# Nanobody design against a Paenibacillus DUF2508 protein

The target was a DUF2508 domain-containing protein from Paenibacillus sp. IHBB 10380.

Target sequence: MKKTWNSWFKKELEEERAEKRSLYTEVLRARARWEEAVMYFEEASGVEEIDYAIHMLEAAEIKYQMYLKQAKKIGLDRSQIYDVEESAV

Starting nanobody, numbered sequentially along the chain: QVQLVESGGGLVQAGGSLRLSCAASGRASYLKRTGWFRQAQGKEREFVATIDLSGGTTYYTNSVKGRFTISRDDATNTVYLQMNSLKPEDTAIYYCAAPLTASVDFISDPTFYPYWGQGTQVTVSS

In silico complex, binder last:
């Protein structure tokens, strides 16, 4: 019984870690797409391209916010998400 | 391009006042909100205040409510932060920052702000 409980608990920890890694990847991807949308806005010219760029940025921001809310819900460290490059020093 | 330039920082005694200015230029007409963050030495940037440029709705972090007032002048694309009753704990580099969207979600999260000024130092001595 103790051996079965330990095996069960270890399996759930591995699944939780995999979920956190997957979510971390999605946060990074959504951030990158958001940054691309900002760059597109800065290079856009004319009212129609700028309006399109703002809509692209709003969509990318919603997706990034969605993954950040999920990360907060499961306790993923905010500093690991925002300051990854600084932490890697 | 959107550029933000802060001014008005300095050294002041506790209980004193300062007014910070944030002048926006370039594609500043597309900004929906402008706000202030601050960073004390050895700490993370923290949200101070923001103003919605269309409706004028303001938001403040709890530690500055009643002491700080954010306002705007649309004619000059300038946002102000009036800081009264200053405390040594208010000592920090103050940054003007602006998002491109009107969303009020995550207004205290600096990662949603693509545009930042260079910062202005505020030092409050006891």
């Amino acid at each position: 019984m103790k051996k079965t409980w330990n095996s069960w608990f270890k399996k759930e920890l591995e699944e939780e870690r995999a979920e956190k890694r997957s979510l971390y990847t999605e946060v990074l991807r959504a951030r990158a797409r958001w940054e691309e949308a900002v760059m597109y806005f800065e290079e856009a010219s004319g009212v129609e391209e700028i309006d399109y760029a703002i809509h692209m940025l709003e969509a990318a921001e919603i997706k990034y916010q969605m993954y950040l809310k999920q990360a907060k819900k499961i306790g993923l460290d905010r500093s690991q998400i925002y300051d990854v490059e600084e932490s890697a020093v | 391009q959107v550029q933000l330039v802060e001014s008005g920082g300095g050294l002041v005694q506790a209980g004193g006042s300062l007014r910070l200015s944030c002048a926006a230029s370039g594609r500043a007409s597309y900004l929906k909100r402008t706000g202030w963050f601050r960073q004390a030495q050895g700490k993370e940037r923290e949200f101070v205040a923001t103003i919605d440029l269309s409706g004028g709705t303001t938001y403040y972090t709890n530690s500055v409510k009643g002491r700080f007032t954010i306002s705007r002048d649309d004619a000059t694309n300038t946002v102000y932060l009036q800081m009264n009753s200053l405390k040594p704990e208010d000592t920090a580099i103050y940054y003007c920052a602006a998002p491109l969207t009107a969303s009020v979600d995550f207004i205290s999260d600096p990662t949603f702000y693509p545009y930042w000024g260079q910062g202005t130092q505020v030092t409050v001595s006891s």

All structures and binding changes here were predicted by computation, not observed in experiments.

## Candidate 1

With Pro110 to Gly, Thr111 to Leu and Tyr113 to Gly, the modelled interface was plausibly less stable than that of the starting design, the incumbent. In CDR3, Leu111 traded threonine's backbone hydrogen bond to target Arg31 and contact with Tyr82 for packing on Trp34 and Tyr64. The pose shifted, perhaps because glycines loosened the loop, and binder Phe112 left target Glu61 and Tyr64.

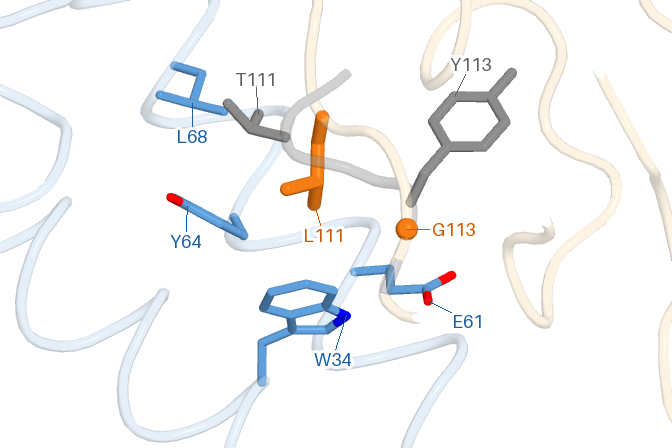
Thr111 to Leu and Tyr113 to Gly near target Trp34 and Tyr64, with old side chains gray, new ones orange and target residues blue. Throughout, dashed lines are the polar contacts of just the one model drawn; the text goes by what most predictions agree on, which may be fewer bonds.

## Candidate 2

Against the incumbent, the variant with Arg27 to Leu, Tyr30 to Arg and Tyr113 to Asp lost heavily on predicted affinity. It had no reliable pose. In CDR1, Arg27 and Tyr30 had covered target Phe41 and Ile50, and leucine could not reproduce arginine's hydrogen bonds to the target backbone at Phe41 and Ala44.

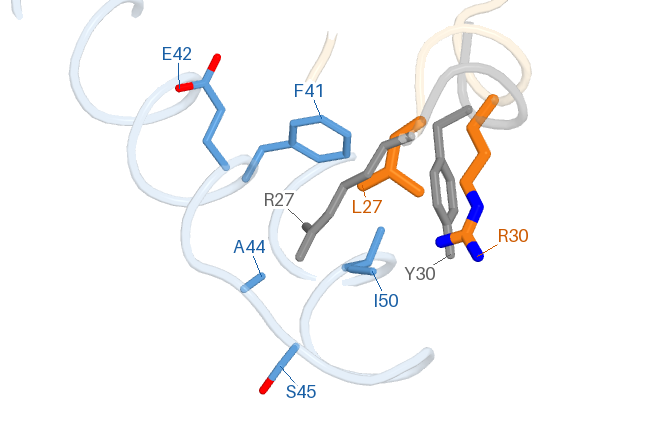
Arg27 to Leu and Tyr30 to Arg, overlaid on the earlier pose near target Phe41, Ala44 and Ile50.

## Candidate 3

Together, Tyr30 to Ile, Ser108 to Gly and Tyr115 to Arg greatly weakened the predicted interaction. The binding geometry was uncertain. Tyr115 had lain against and hydrogen-bonded to target Glu42. Arginine might have suited that acid, but both contacting tyrosine rings were gone at once.

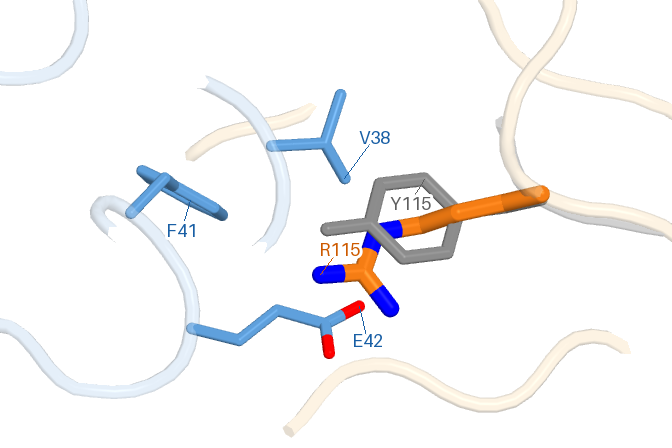
Tyr115 to Arg, overlaid on the earlier pose near target Val38, Phe41 and Glu42.

## Candidate 4

The variant with Thr101 to His, Asp109 to Ile and Thr111 to Leu performed worse than the incumbent in the prediction. His101 kept the hydrogen bond to target Glu61 but left Leu57. Ile109 forfeited the salt bridge to target Arg78, and Leu111 gave up the Arg31 hydrogen bond. Its added packing on target Tyr64 apparently did not compensate.

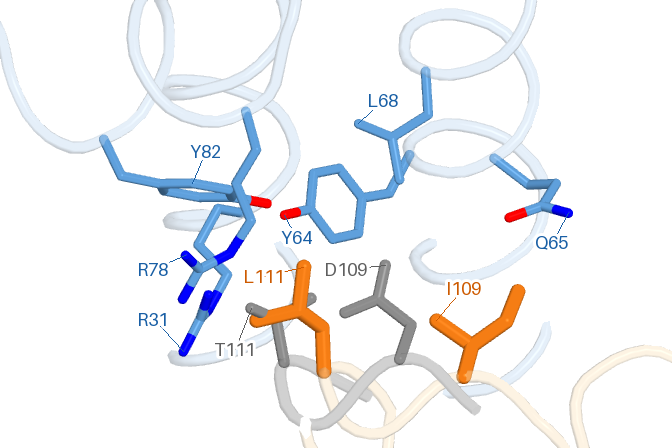
Thr111 to Leu and Asp109 to Ile near target Arg31, Tyr64, Arg78 and Tyr82.

## Candidate 5

Thr101 to Ile with Pro114 to Tyr gave a loss in predicted affinity. Isoleucine preserved the packing on target Leu57, Glu58 and Glu61, but had no hydroxyl to bond with Glu61. Tyr114 kept proline's contact with target Val38 and lost Trp34.

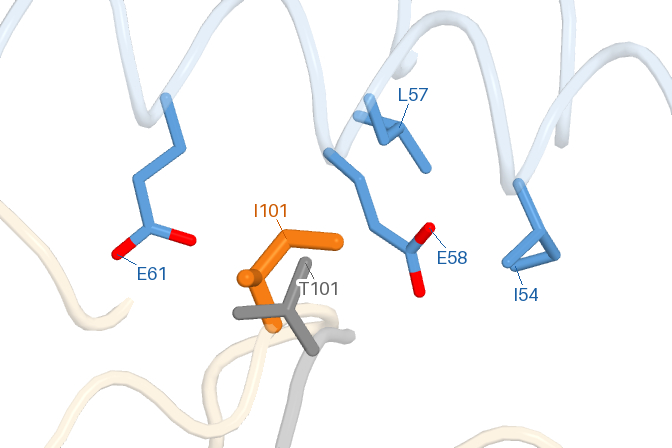
Thr101 to Ile near target Leu57, Glu58 and Glu61.

## Candidate 6

After Asp109 to Tyr, Phe112 to Asn and Pro114 to Arg, the modelled interface was plausibly far less stable. No dependable pose emerged. Phe112 had rested on target Glu61, Tyr64, Gln65 and Leu68, and Pro114 on Trp34 and Val38. Polar replacements probably suited these largely hydrophobic surfaces poorly, and the acid facing target Arg78 was also gone.

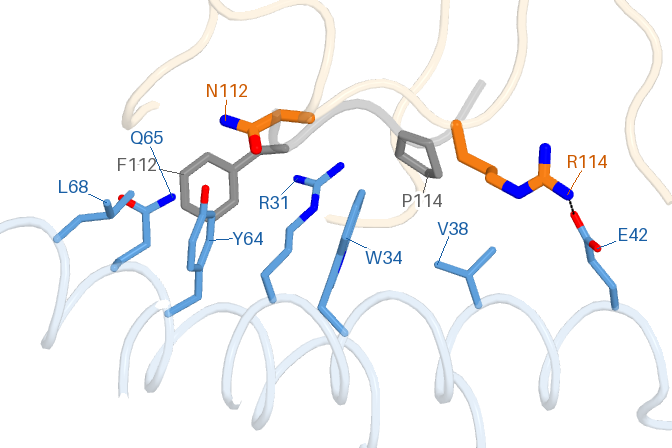
Phe112 to Asn and Pro114 to Arg near target Trp34, Val38, Tyr64 and Leu68.

## Candidate 7

The variant with Tyr30 to Asp and Phe112 to Tyr lost to the incumbent by a wide margin on predicted affinity. It could not be placed reliably. Aspartate put a charge where a ring had covered target Phe41 and Ile50, while Tyr112 added a hydroxyl that might have been awkward to bury. Either could have been responsible.

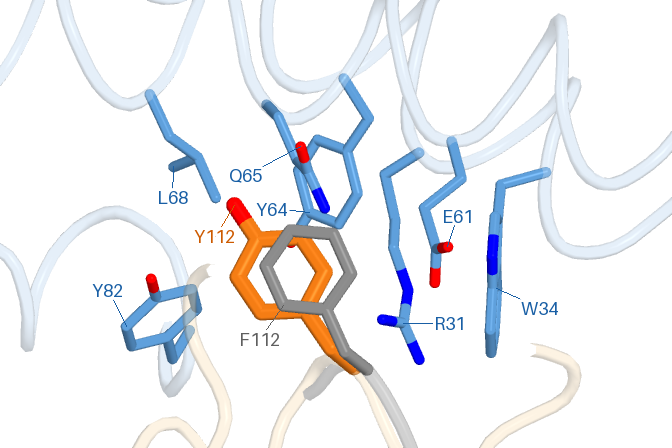
Phe112 to Tyr, overlaid on the earlier pose near target Glu61, Tyr64 and Leu68.

## Candidate 8

Combining Ser103 to Tyr, Asp105 to Pro and Phe112 to Ser sharply weakened the predicted interaction. The pose was unresolved. Proline removed the acid that had paired with target Lys69, and serine was probably too small to replace Phe112 against target Tyr64 and Leu68.

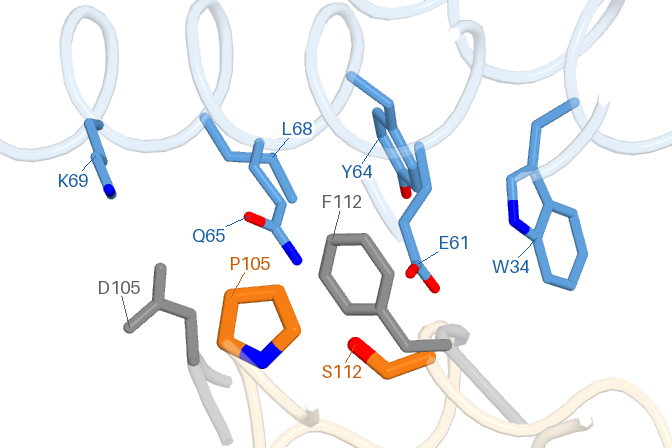
Phe112 to Ser and Asp105 to Pro, overlaid on the earlier pose near target Tyr64, Leu68 and Lys69.

## Candidate 9

The variant with Arg27 to Lys, Tyr30 to Glu and Leu100 to Phe was predicted to perform worse than the incumbent. Lys27 preserved hydrogen bonding to the target backbone, and Phe100 kept target Phe41 and Leu57 while reaching Glu61. Glu30 touched target Ile50 and Ile54 but left Phe41, a possible cost of removing the ring.

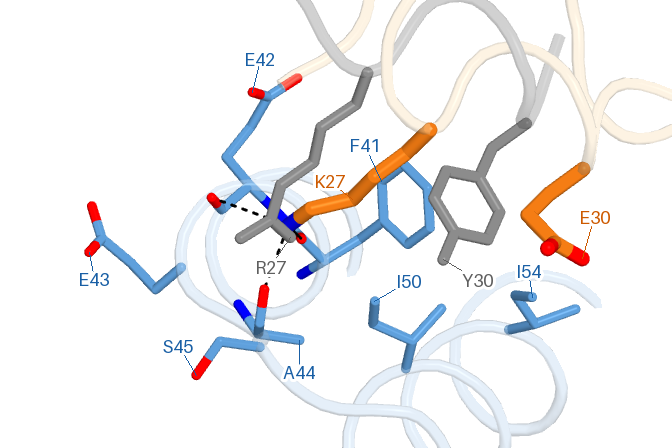
Arg27 to Lys and Tyr30 to Glu near target Phe41, Ala44, Ile50 and Ile54.

## Candidate 10

Arg27 to Ser with Asp109 to Phe brought a loss in computed affinity. The short serine only grazed target Phe41 and lost arginine's hydrogen bonds. Phe109 exchanged the salt bridge to target Arg78 for packing on Tyr82, a contact that binder Thr111 lost.

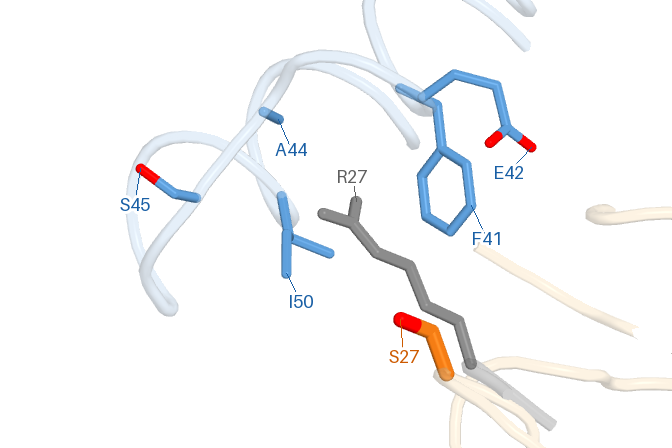
Arg27 to Ser near target Phe41, Ala44 and Ile50.

## Candidate 11

Following Asp109 to Thr and Tyr115 to Phe, the modelled interface was plausibly less stable. Thr109 found no lasting partner in place of target Arg78. Without its hydroxyl, Phe115 lost the hydrogen bond to target Glu42 and lay against Phe41 instead. Either polar loss might have mattered.

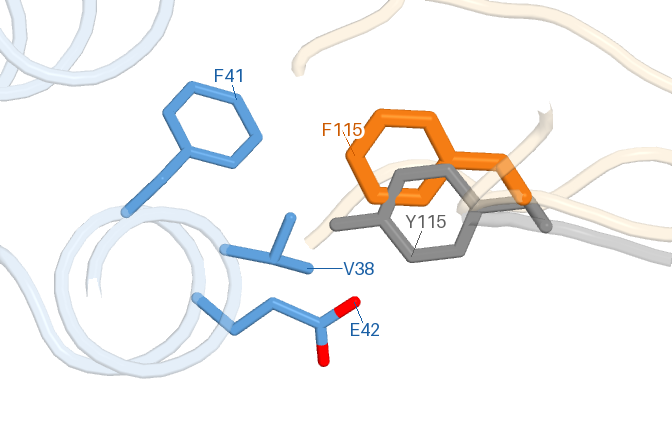
Tyr115 to Phe near target Phe41 and Glu42.

## Candidate 12

Against the incumbent, the variant with Ala102 to Leu, Thr111 to Ile and Phe112 to Leu won on predicted affinity. Where alanine had made no stable contact, Leu102 formed a backbone hydrogen bond to target Glu61. Ile111 lost threonine's hydrogen bond but packed against target Arg31, Tyr64 and Tyr82, while Leu112 met Trp34, Tyr64 and Gln65. Aliphatic side chains seemed to suit this aromatic patch, though no change was isolated. All three were carried forward.

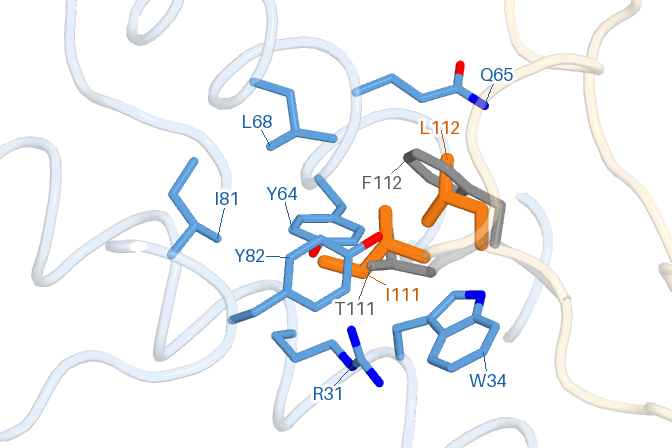
Phe112 to Leu and Thr111 to Ile near target Arg31, Trp34, Tyr64 and Tyr82.

## Candidate 13

Ile111 to Ser with Leu112 to Met left the predicted interaction about the same. Ser111 gave up isoleucine's packing but recovered the backbone hydrogen bond to target Arg31. Met112 kept target Tyr64, exchanging Trp34 and Gln65 for Glu61. Gains and losses may have cancelled, and the incumbent stayed.

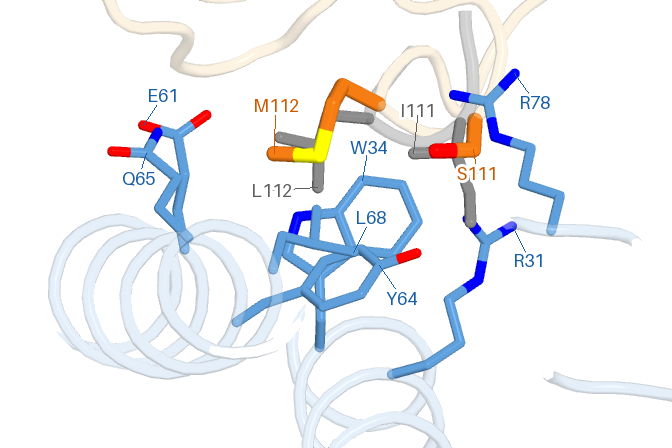
Leu112 to Met and Ile111 to Ser near target Arg31, Glu61 and Tyr64.

## Candidate 14

The variant with Leu100 to Phe and Thr101 to Arg performed better than the incumbent in the prediction. Phe100 left target Phe41 to lie along Ile54, Leu57 and Glu58. Both new residues made backbone hydrogen bonds to target Glu61, as did binder Ser103 to target Gln65, suggesting a better-seated loop. Phe100 had also appeared in the unsuccessful candidate 9, so its setting probably mattered. This became the incumbent.

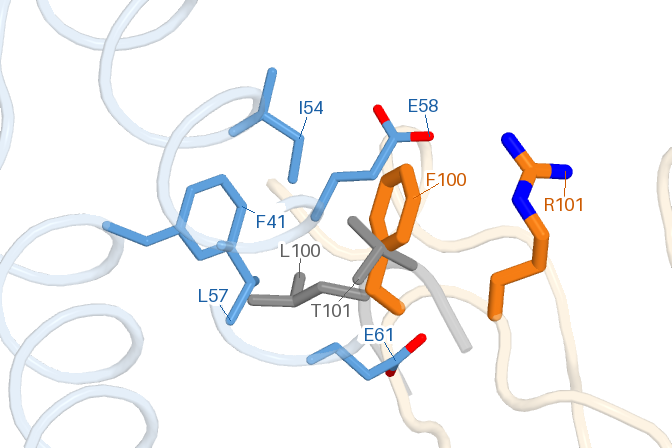
Leu100 to Phe and Thr101 to Arg near target Ile54, Leu57, Glu58 and Glu61.

## Candidate 15

Arg101 to Tyr with Ile111 to Ser produced a large loss in predicted affinity. Tyr101 packed on target Glu61, Ile62 and Gln65, but binder Leu102 lost its hold on Glu61. Ser111 left target Tyr82 and only brushed Trp34. Since Ser111 had been tolerated in candidate 13, tyrosine was the likelier cause, although the backgrounds differed.

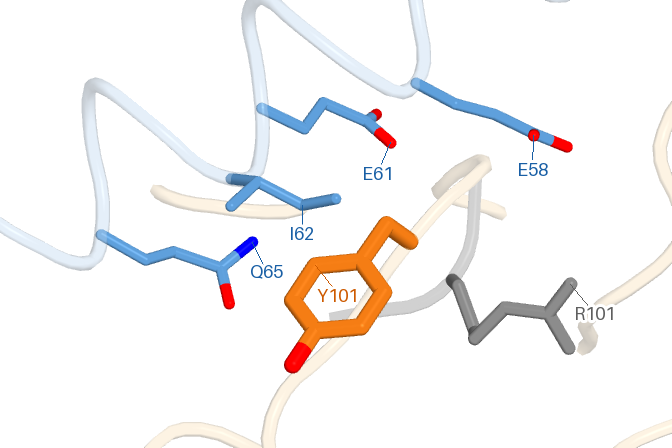
Arg101 to Tyr near target Glu61, Ile62 and Gln65.

## Candidate 16

With Arg101 to Thr, Asp105 to Ser and Pro114 to Glu, the modelled interface was plausibly much less stable. No convincing pose was found. Serine could not maintain the salt bridge to target Lys69, and glutamate brought charge to the hydrophobic site beside target Trp34 and Val38.

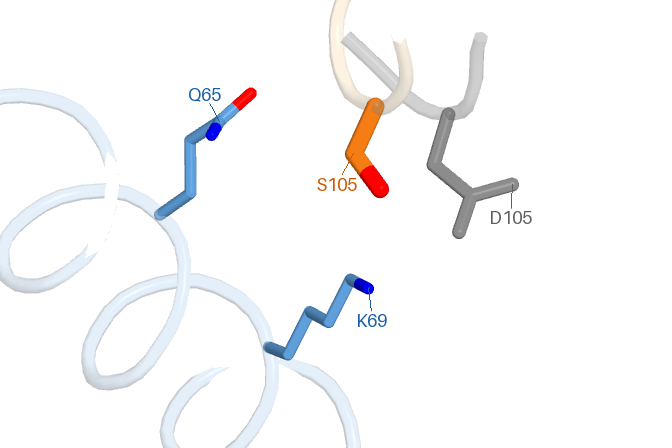
Asp105 to Ser, overlaid on the earlier pose near target Gln65 and Lys69.

## Candidate 17

The variant with Phe100 to Leu, Leu102 to Ala and Val104 to Glu lost badly to the incumbent on predicted affinity. Leu100 returned to target Phe41 and Leu57, while neither Ala102 nor Glu104 engaged the target steadily. The backbone hydrogen bonds from binder positions 100 to 103 to target Glu61 and Gln65 vanished, suggesting that the larger side chains had helped position the loop.

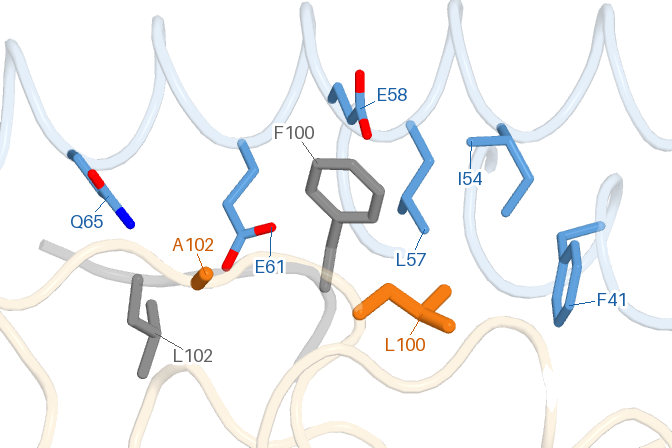
Phe100 to Leu and Leu102 to Ala near target Phe41, Leu57, Glu61 and Gln65.

## Candidate 18

Ser103 to Asp with Phe106 to Met strengthened the predicted interaction. Asp103 kept the backbone hydrogen bond to target Gln65 and added a salt bridge to Lys69. Met106 preserved phenylalanine's packing on target Gln65, Leu68 and Lys69. The new charge pair was a plausible explanation, though it was not tested alone. Both changes were kept.

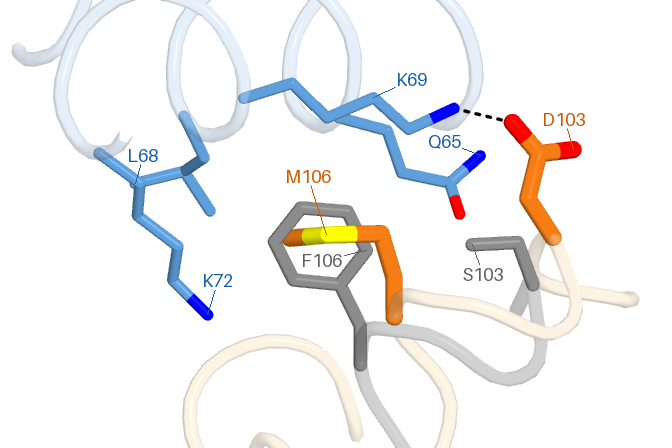
Phe106 to Met and Ser103 to Asp near target Gln65, Leu68 and Lys69.

## The final design

Candidate 18 was the best overall, combining the changes from candidates 12, 14 and 18. Its predicted binding was far better than the starting design's, and its interface was modelled confidently.

Final sequence: QVQLVESGGGLVQAGGSLRLSCAASGRASYLKRTGWFRQAQGKEREFVATIDLSGGTTYYTNSVKGRFTISRDDATNTVYLQMNSLKPEDTAIYYCAAPFRLDVDMISDPILYPYWGQGTQVTVSS

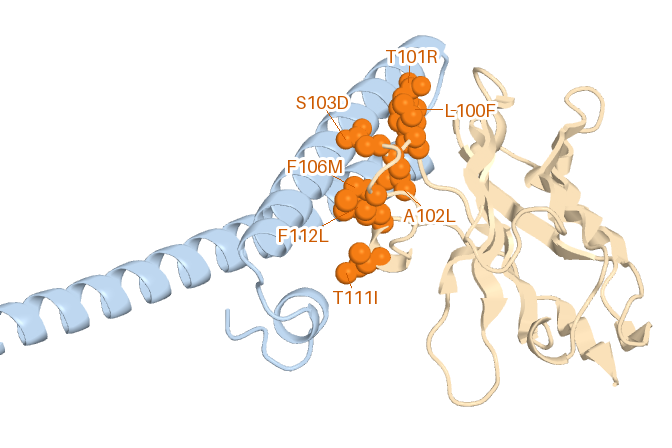
The final complex, with the target pale blue, the binder pale orange and side chains that differ from the start as orange spheres.

## What the predictions favored

The predictions favored CDR3 lying along the target's helical surface, with backbone hydrogen bonds to target Glu61 and Gln65. Large hydrophobic residues at binder positions 100 and 102 appeared to support this, with Arg101 forming a salt bridge to target Glu58 in the final model. Acids at 103 and 105 paired with target Lys69. Nonpolar side chains at 106, 111 and 112 covered target Leu68, Tyr82 and Tyr64, and Pro114 met Trp34 and Val38.

In CDR1, they favored a long, basic residue at 27 to reach the target backbone and tyrosine at 30 against target Phe41 and Ile50. They also favored keeping binder Tyr115, bonded to target Glu42, and Asp109, which finally bonded to target Tyr82.

The changes to avoid were polar residues at 112, glycines at 110 and 113, and replacements for binder Tyr30, Asp105, Asp109 or Pro114. Every candidate carrying one was predicted to bind less well, but always alongside other changes, so each individual penalty remained an inference.